Q: The target is a DUF1330 domain-containing protein from Candidatus Manganitrophaceae bacterium.

Target sequence: MKNLLISVIAIFLLGGCAHHKSTHVPTDRLYVVVDVDITDVEKYDRFLALEAPILKKFDSYVAMDIRSEDQKKRYIIVSFPDSETLDKFVKSAEFQKILPLNKESAKSKIFHGHQHGG

Starting minibinder: SEEEKQQAISFLRFAISVLKAILKSGKGLEDAKILYLIARQVLKELKNDGLTPEEVESYKSVLSATESFIKEQEAQ

The predicted pose of the binder on its target:
């Protein structure tokens, strides 16, 4: 039984007929929200620095990296082409090699998901 | 599930808080674009479940103001 199942909400953003012509934000990608409680800031920042070039190989990137007012939480929003690419990234040898650095530096709830309702 | 709903609500409240700060400062256009799209979709998917009518109206007001901010910034 996998005990790593974390409740995840991620949303495909679709450009529909009512779209307000925001051309700078890709609307056909999967955005994953990672809710992070950081325990070691330097290690977590090193994890993100190592993750960035790996994400790029999967046509993926960190879209936002924001901290809560109380500095105890951080939200990382990662953009993937689709859920298949997210799965390939997570299973990749490159990501798995750096994953221990993440586990040593933070407790995180990973959000990912599907287009709902549409 | 109820856990997923509560996580969505918690994220929505945080995203709205960040958007309010962006609107007040006038800075963070790219962040506003991303958060606007995600928050709008999350609010739509919740279909008012778990939020008071006052919260829904307030959040819709912030999202509308954010849309106007984005359009104004892109028109310049």
């Amino acid at each position: 039984m996998k005990n790593l199942l974390i409740s995840v909400i991620a949303i495909f953003l679709l450009g529909g007929c009512a779209h307000h012509k925001s051309t700078h934000v890709p609307t056909d990608r999967l955005y994953v929200v990672v809710d992070v409680d950081i325990t070691d800031v330097e290690k977590y920042d090193r994890f993100l620095a190592l993750e960035a070039p790996i994400l790029k190989k999967f046509d993926s990137y960190v879209a936002m990296d924001i901290r809560s007012e109380d500095q105890k939480k951080r939200y990382i929003i990662v953009s993937f082409p689709d859920s298949e690419t997210l799965d390939k990234f997570v299973k990749s040898a490159e990501f798995q090699k750096i994953l221990p650095l993440n586990k040593e530096s933070a407790k995180s709830k990973i959000f990912h998901g599907h287009q709902h309702g549409g | 599930s109820e856990e997923e709903k509560q996580q969505a609500i918690s994220f929505l409240r945080f995203a709205i808080s960040v958007l309010k700060a962006i609107l007040k400062s006038g800075k963070g256009l790219e962040d506003a674009k991303i958060l606007y799209l995600i928050a709008r979709q999350v609010l739509k998917e919740l279909k008012n479940d778990g939020l008071t009518p006052e919260e829904v109206e307030s959040y819709k007001s912030v999202l509308s103001a954010t849309e106007s901010f984005i359009k104004e910034q892109e028109a310049q």

A: Every structure and every effect on binding here is computed, a prediction about the interface rather than a measurement.

Q: What does Glu30→Arg do in the binder's second helix?

A: It is predicted to stabilize the complex greatly. Glu30 only grazes target His24, whereas arginine lies against target Ser22 and Thr23 and hydrogen-bonds to the Ala63 backbone. The binder repositions, and its Leu29 and Lys33 also engage target Thr23. Arginine's long reach and hydrogen-bond donors plausibly tie this loop to the neighboring strand. This variant becomes the parent.

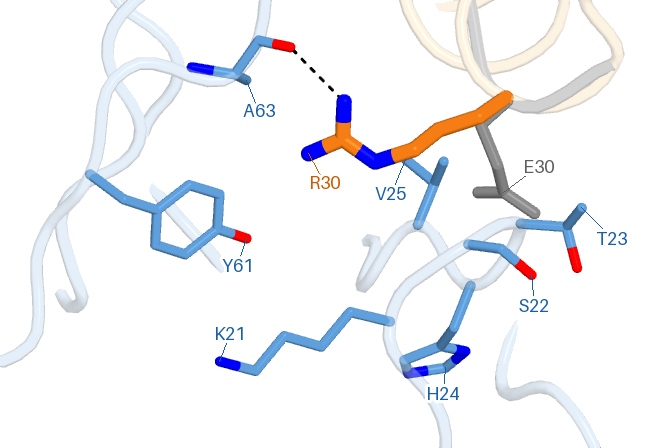
Glu30→Arg near target Ser22, Thr23 and Ala63, with the old side chain gray, the new one orange and target residues blue. These views use one predicted model apiece and draw its polar contacts as dashes; some don't hold up in repeat predictions, and the text doesn't count them.

Q: What about Lys33→Tyr, in the same helix?

A: The replacement is predicted to be deleterious. Lysine hydrogen-bonds to the backbone of target Thr23 and rests on Val25. Tyrosine touches both but loses the bond, while binder Ile34 leaves target Ala63. A ring seems a poor substitute for the flexible amine, and the parent stands.

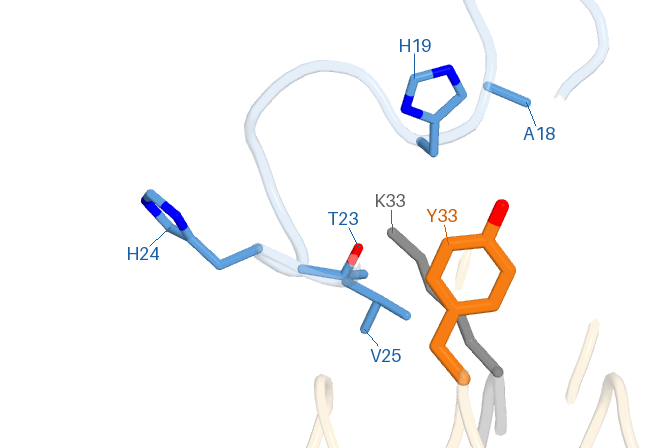
Lys33→Tyr beside target Thr23, His24 and Val25.

Q: And Leu29→Met?

A: It is predicted to diminish binding, so leucine stays. Leu29 sits against target Thr23, but methionine finds no lasting partner. The binder moves and its Lys33 loses the backbone bond, suggesting that branched leucine helps keep this loop in register.

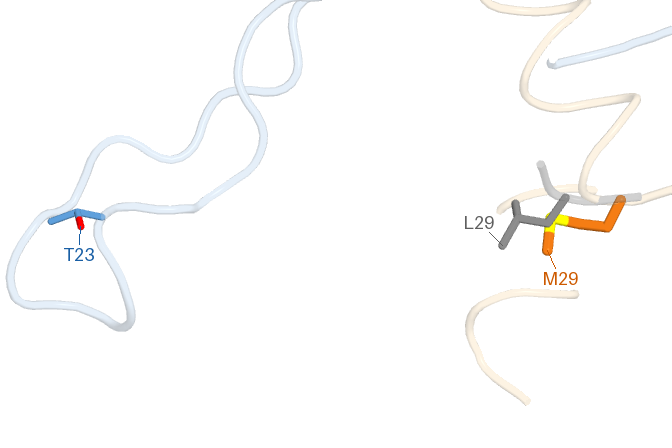
Leu29→Met beside target Thr23.

Q: How does Gln7→Thr + Arg30→Gln + Ile34→Leu + Glu45→Lys fare?

A: The set is predicted to destabilize the complex and is dropped. Thr7 touches target Asp35 without glutamine's hydrogen bond, Leu34 trades target Ile77 for Tyr31, and Lys45 loses a faint contact with target His112. Gln30 gives up arginine's contacts, and binder Leu29 and Lys33 release target Thr23. Losing arginine is a plausible cause, but it is not isolated here.

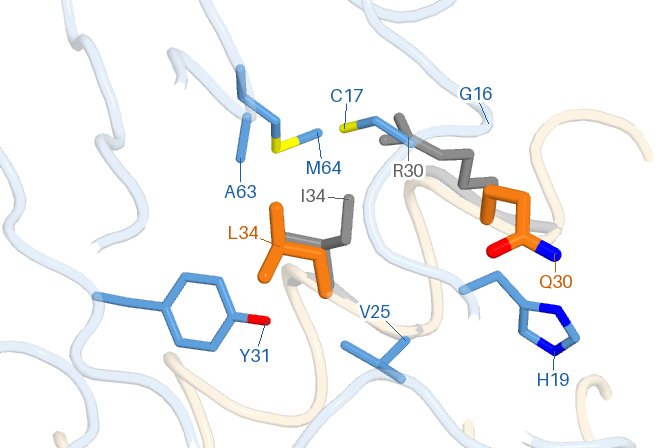
Ile34→Leu and Arg30→Gln near target Val25, Tyr31, Ala63 and Met64.

Q: What happens with Ile34→Glu + Leu37→His?

A: This pair is predicted to be severely damaging, and the parent is kept. Ile34 nestles among target Val25, Ala63, Met64 and Ile77, and Leu37 meets target Ile11. The variant has no reliable placement, so its contacts are unknown, though burying a carboxylate in that greasy patch would probably be costly.

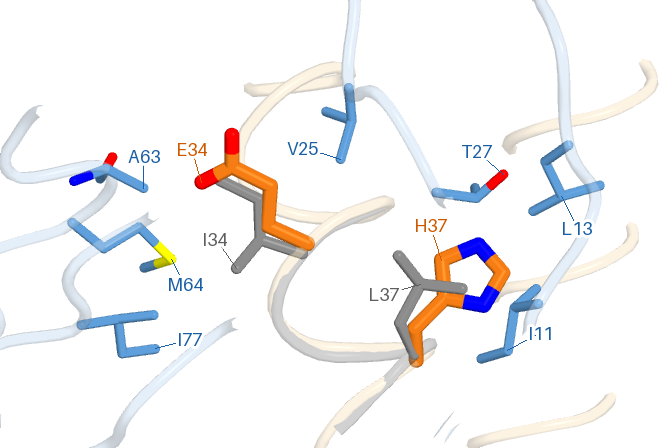
Ile34→Glu and Leu37→His near target Ile11, Val25, Met64 and Ile77.

Q: And Glu4→Thr + Leu29→Phe?

A: Binding is predicted to diminish sharply, so neither is kept. In the parent, Glu4 of the first helix brushes target Phe111 and Leu29 meets target Thr23. The variant cannot be positioned with confidence. A bulky ring might crowd the loop, but either replacement could be responsible.

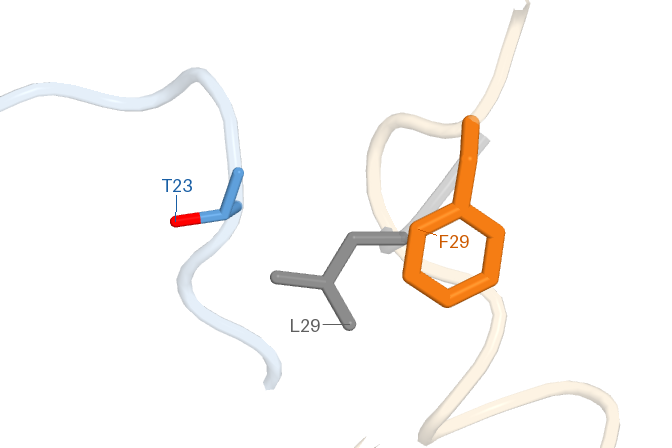
Leu29→Phe beside target Thr23.

Q: What about Ala8→Gly + Phe11→Met in the first helix?

A: They are predicted to be deleterious, leaving the parent unchanged. Glycine loses alanine's light touch on target Phe111. Met11 keeps target Val33 and Phe111 but swaps Tyr75 for His112. The binder resettles, gaining contacts along this helix while its Leu35 leaves target Ile66. Losing an aromatic ring and adding helix-loosening glycine may both matter.

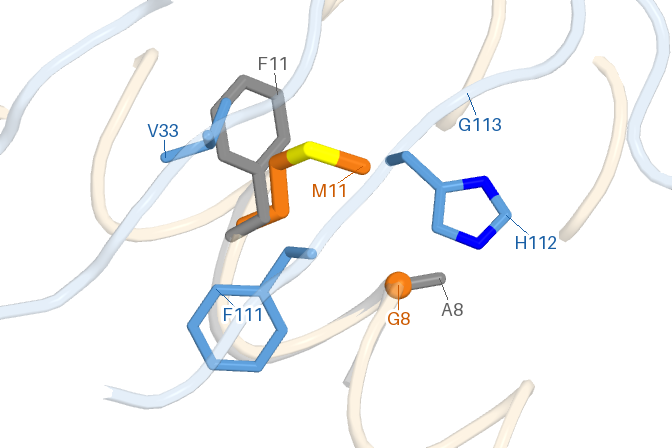
Phe11→Met and Ala8→Gly near target Val33, Phe111 and His112.

Q: How does Ser10→Asp + Ile34→Leu do?

A: This variant is predicted to boost binding and becomes the parent. Asp10, like serine, only skims target Tyr75. With some repositioning, Leu34 retains target Val25, Ala63, Met64 and Ile77 and adds Tyr31. Leucine may fill the patch better, although it also appeared in an earlier losing set and is not tested alone.

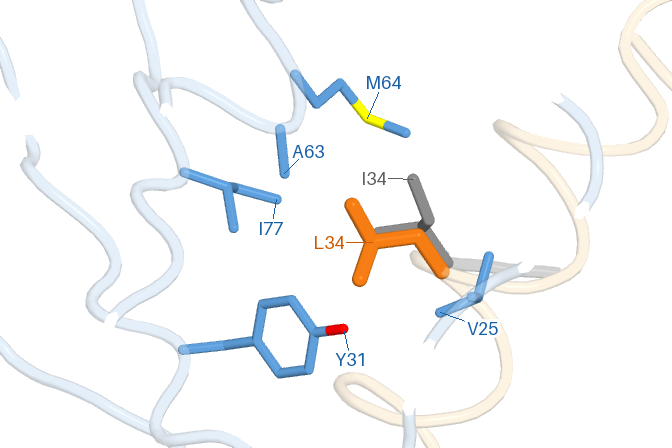
Ile34→Leu among target Val25, Tyr31, Ala63, Met64 and Ile77.

Q: What of Ala8→Phe + Asp31→Glu + Leu34→Ile + Leu35→Gln?

A: The combination is predicted to destabilize the complex strongly and is discarded. Phe8 makes fuller contact with target Phe111, and Glu31 and Gln35 still meet target Met64, but Ile34 loses target Tyr31. Polar glutamine may suit methionine less well than leucine does, yet the contacts hardly explain so large a drop.

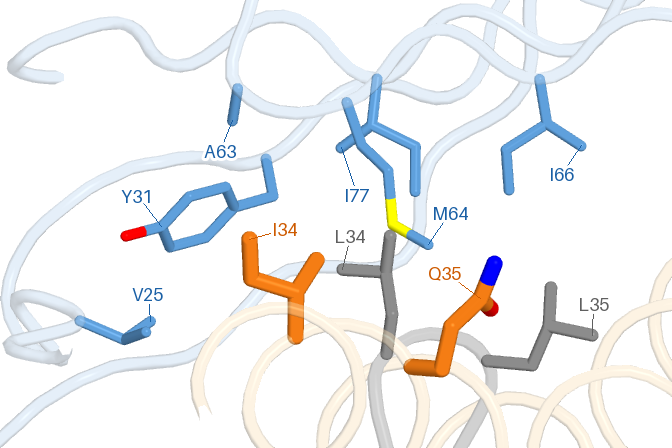
Leu34→Ile and Leu35→Gln near target Tyr31, Met64 and Ile66.

Q: And Gln7→Thr + Val18→Leu?

A: The pair is predicted to be beneficial and is carried forward. In this parent Gln7 merely grazes target Lys109 and Phe111; threonine sits against both and Asp35. Leu18 reaches target Ile66, which valine only brushes. Binder Glu4 and Ile38 also settle against target Phe111. Closer packing may outweigh a new drawback, binder Asp10 lying near the like-charged target Asp35.

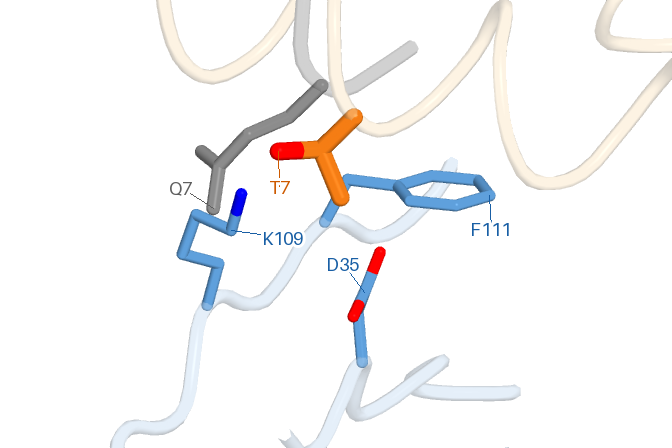
Gln7→Thr beside target Asp35, Lys109 and Phe111.

Q: What does Glu4→Leu + Ala8→Ile + Phe11→Val + Gln41→Asp do?

A: It is predicted to be highly damaging, and the parent stays. Binder Glu4, Ala8 and Phe11 all touch target Phe111, with Phe11 also spanning Val33, Tyr75 and Ile77; Gln41 has no stable partner. No dependable arrangement emerges for the variant. Small valine could leave a cavity, though the blame cannot be assigned.

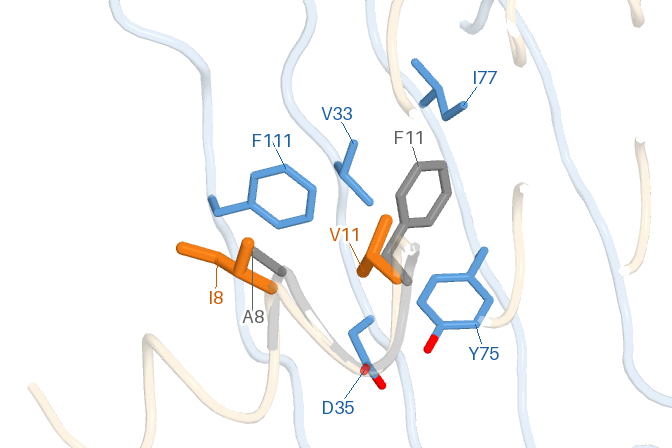
Phe11→Val and Ala8→Ile near target Val33, Tyr75, Ile77 and Phe111.

Q: What about Glu3→Asp + Lys33→Asn?

A: These are predicted to diminish binding greatly and are not adopted. Asp3 loses a marginal contact with target Lys109. Asn33 keeps target Val25 but, like tyrosine earlier, lacks the Thr23 backbone bond, perhaps being too short. Binder Ile38 also leaves target Phe111.

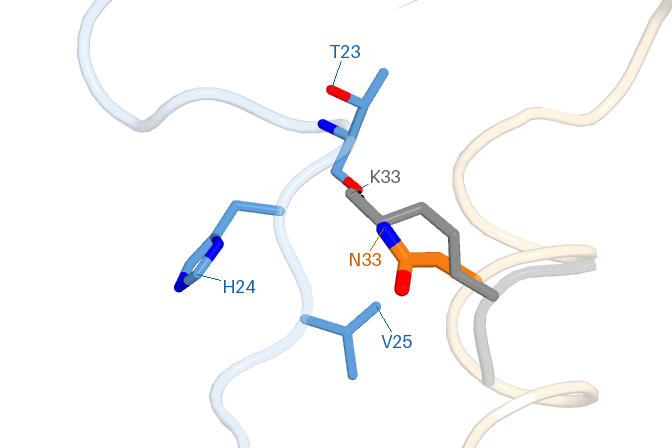
Lys33→Asn beside target Thr23, His24 and Val25.

Q: And Glu4→Phe + Arg30→Asn?

A: A large destabilization is predicted, so the parent remains. Phe4 leaves target Phe111 and just skims Ile110. Asn30 touches target Thr23 but loses the Ala63 backbone bond, again suggesting that arginine's reach matters. Binder Leu29 also releases target Thr23, and binder Ile38 and Val42 release target Phe111.

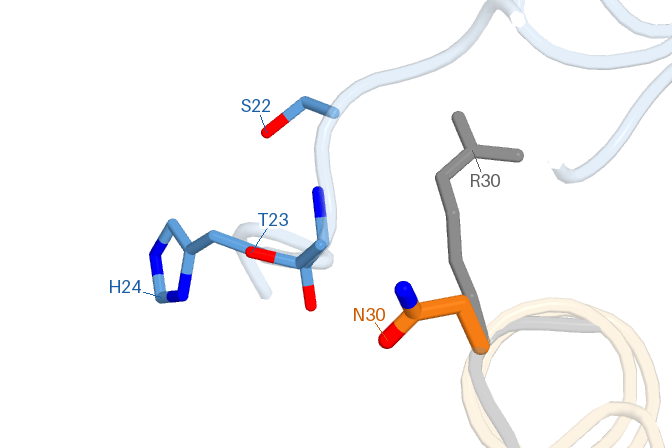
Arg30→Asn near target Ser22, Thr23 and His24.

Q: How does Glu4→Ser + Thr7→Gln fare?

A: It is predicted to be strongly deleterious and is set aside. The parent's Glu4 and Thr7 both lean on target Phe111, with Thr7 also meeting Asp35 and Lys109. The variant's placement is too uncertain to read. Earlier parents accommodate Gln7, so the cause may be Ser4 or the combination.

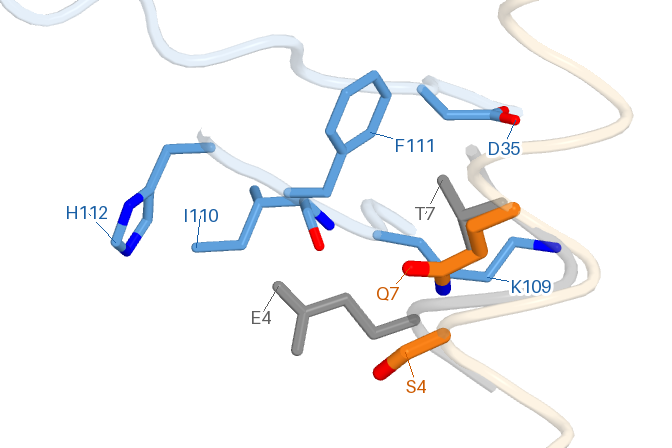
Thr7→Gln and Glu4→Ser near target Asp35, Lys109 and Phe111.

Q: What about Ala8→Met + Asp31→Asn + Ser64→Asp + Phe69→Trp?

A: This set is predicted to be advantageous and becomes the parent. Met8 keeps alanine's contact with target Phe111, and Asn31 keeps aspartate's with target Met64. Positions 64 and 69, in the binder's third helix, make no lasting target contact, and binder Ile38 loses target Phe111. A larger nonpolar residue at 8 or a neutral one at 31 might help, but the contacts do not explain the gain.

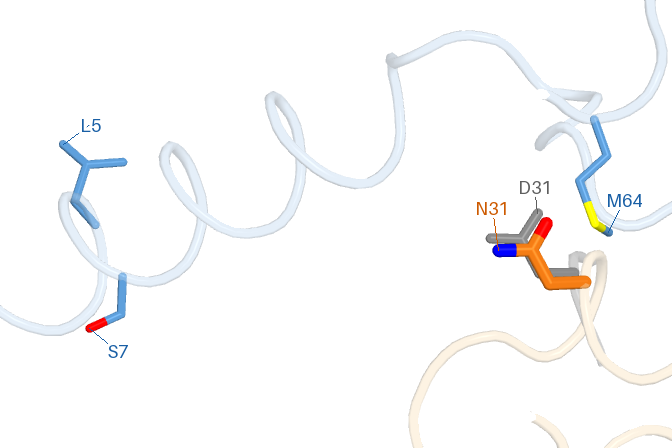
Asp31→Asn near target Leu5, Ser7 and Met64.

Q: And Lys33→Arg + Gln41→Arg?

A: They are predicted to diminish binding substantially, so the parent holds. Arg33 preserves the bond to the target Thr23 backbone. Arg41 keeps the bond Gln41 now makes to the target His114 backbone and adds one to the Thr27 backbone. The contacts leave the loss unexplained: extra hydrogen bonds do not guarantee a better prediction.

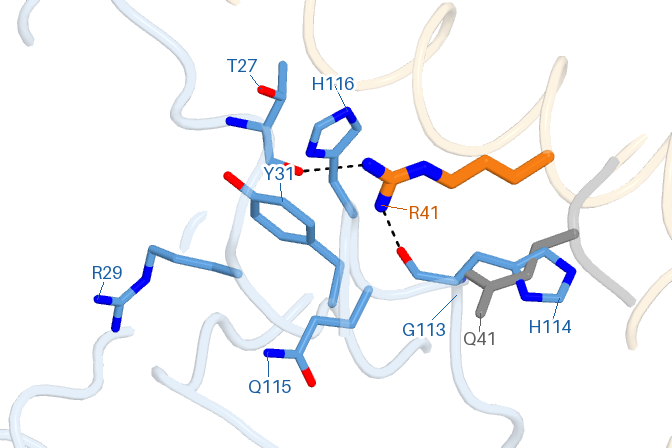
Gln41→Arg near target Thr27, Tyr31 and His114.

Q: What happens with Asp10→Thr + Phe14→Lys + Leu34→Met + Leu35→Asn?

A: The variant is predicted to be very damaging and is not kept. It removes the acid near target Asp35, but also Phe14, which covers target Ile66 and Tyr75, and the leucines against target Met64. No trustworthy bound arrangement results. Polar side chains on this largely nonpolar face are a likely cause.

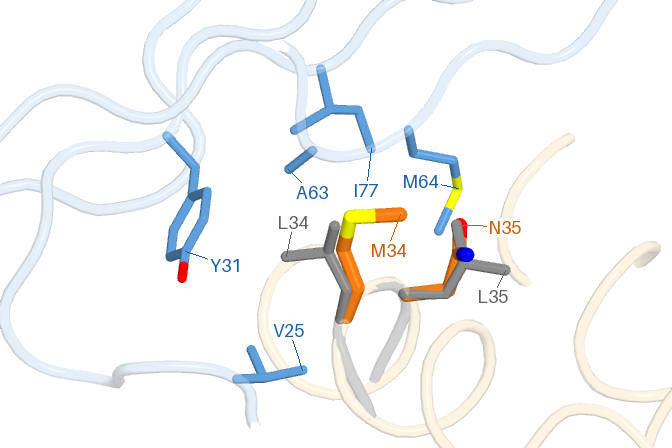
Leu34→Met and Leu35→Asn near target Val25, Tyr31, Met64 and Ile77.

Q: And Asp10→Glu + Leu34→Tyr?

A: This pair is predicted to destabilize the complex markedly, and the parent stays. Glu10 remains near target Asp35, so the like charges persist. Tyr34 keeps target Val25, Tyr31, Ala63 and Met64 but loses Ile77. Its ring may be too bulky to seat like leucine, though Glu10 could contribute.

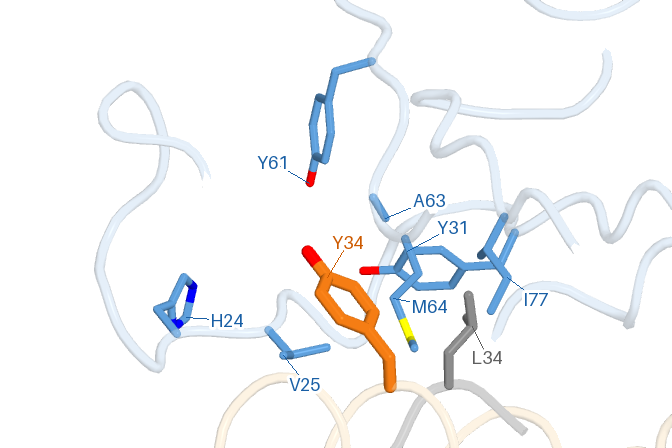
Leu34→Tyr among target Val25, Tyr31, Ala63, Met64 and Ile77.

Q: Which design is best overall?

A: The current parent, carrying Gln7→Thr + Ala8→Met + Ser10→Asp + Val18→Leu + Glu30→Arg + Asp31→Asn + Ile34→Leu + Ser64→Asp + Phe69→Trp. It is predicted to bind far better than the start, with a confidently modelled interface.

Its sequence is: SEEEKQTMIDFLRFAISLLKAILKSGKGLRNAKLLYLIARQVLKELKNDGLTPEEVESYKSVLDATESWIKEQEAQ

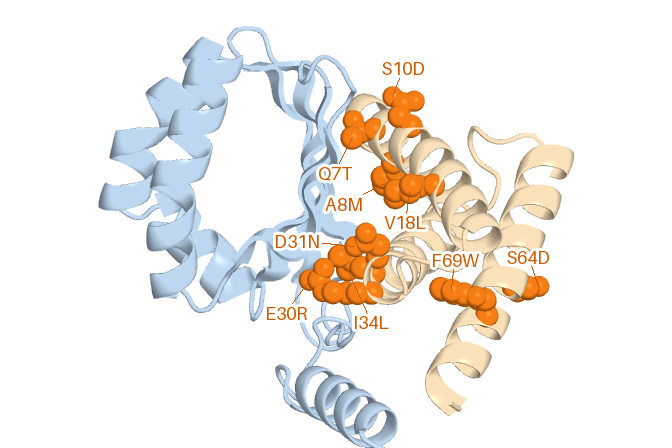
The whole final complex, with the target pale blue, the binder pale orange and side chains that differ from the start as orange spheres.

Q: What does this target want from a binder?

A: The predictions favor a nonpolar core with hydrogen bonds at its edges. Binder Phe11 and Phe14 cover target Val33, Ile66, Tyr75 and Ile77, while binder Leu34, Leu35, Leu37 and Ile38 supply aliphatic packing around target Tyr31 and Met64. Binder Glu4, Thr7, Met8, Phe11 and Val42 surround target Phe111.

At the target's Thr23 loop, single replacements give the clearest evidence: the predictions favor branched leucine at binder position 29, arginine at 30 to reach the target Ala63 backbone, and lysine at 33 to bond to the Thr23 backbone. Binder Gln41 adds a bond to the target His114 backbone.

Less certainly, since these replacements come in groups, the predictions disfavor replacing Glu4, shrinking Phe11, shortening the side chains at 30 and 33, putting a charge or ring at 34, and placing polar residues at 14 or 35.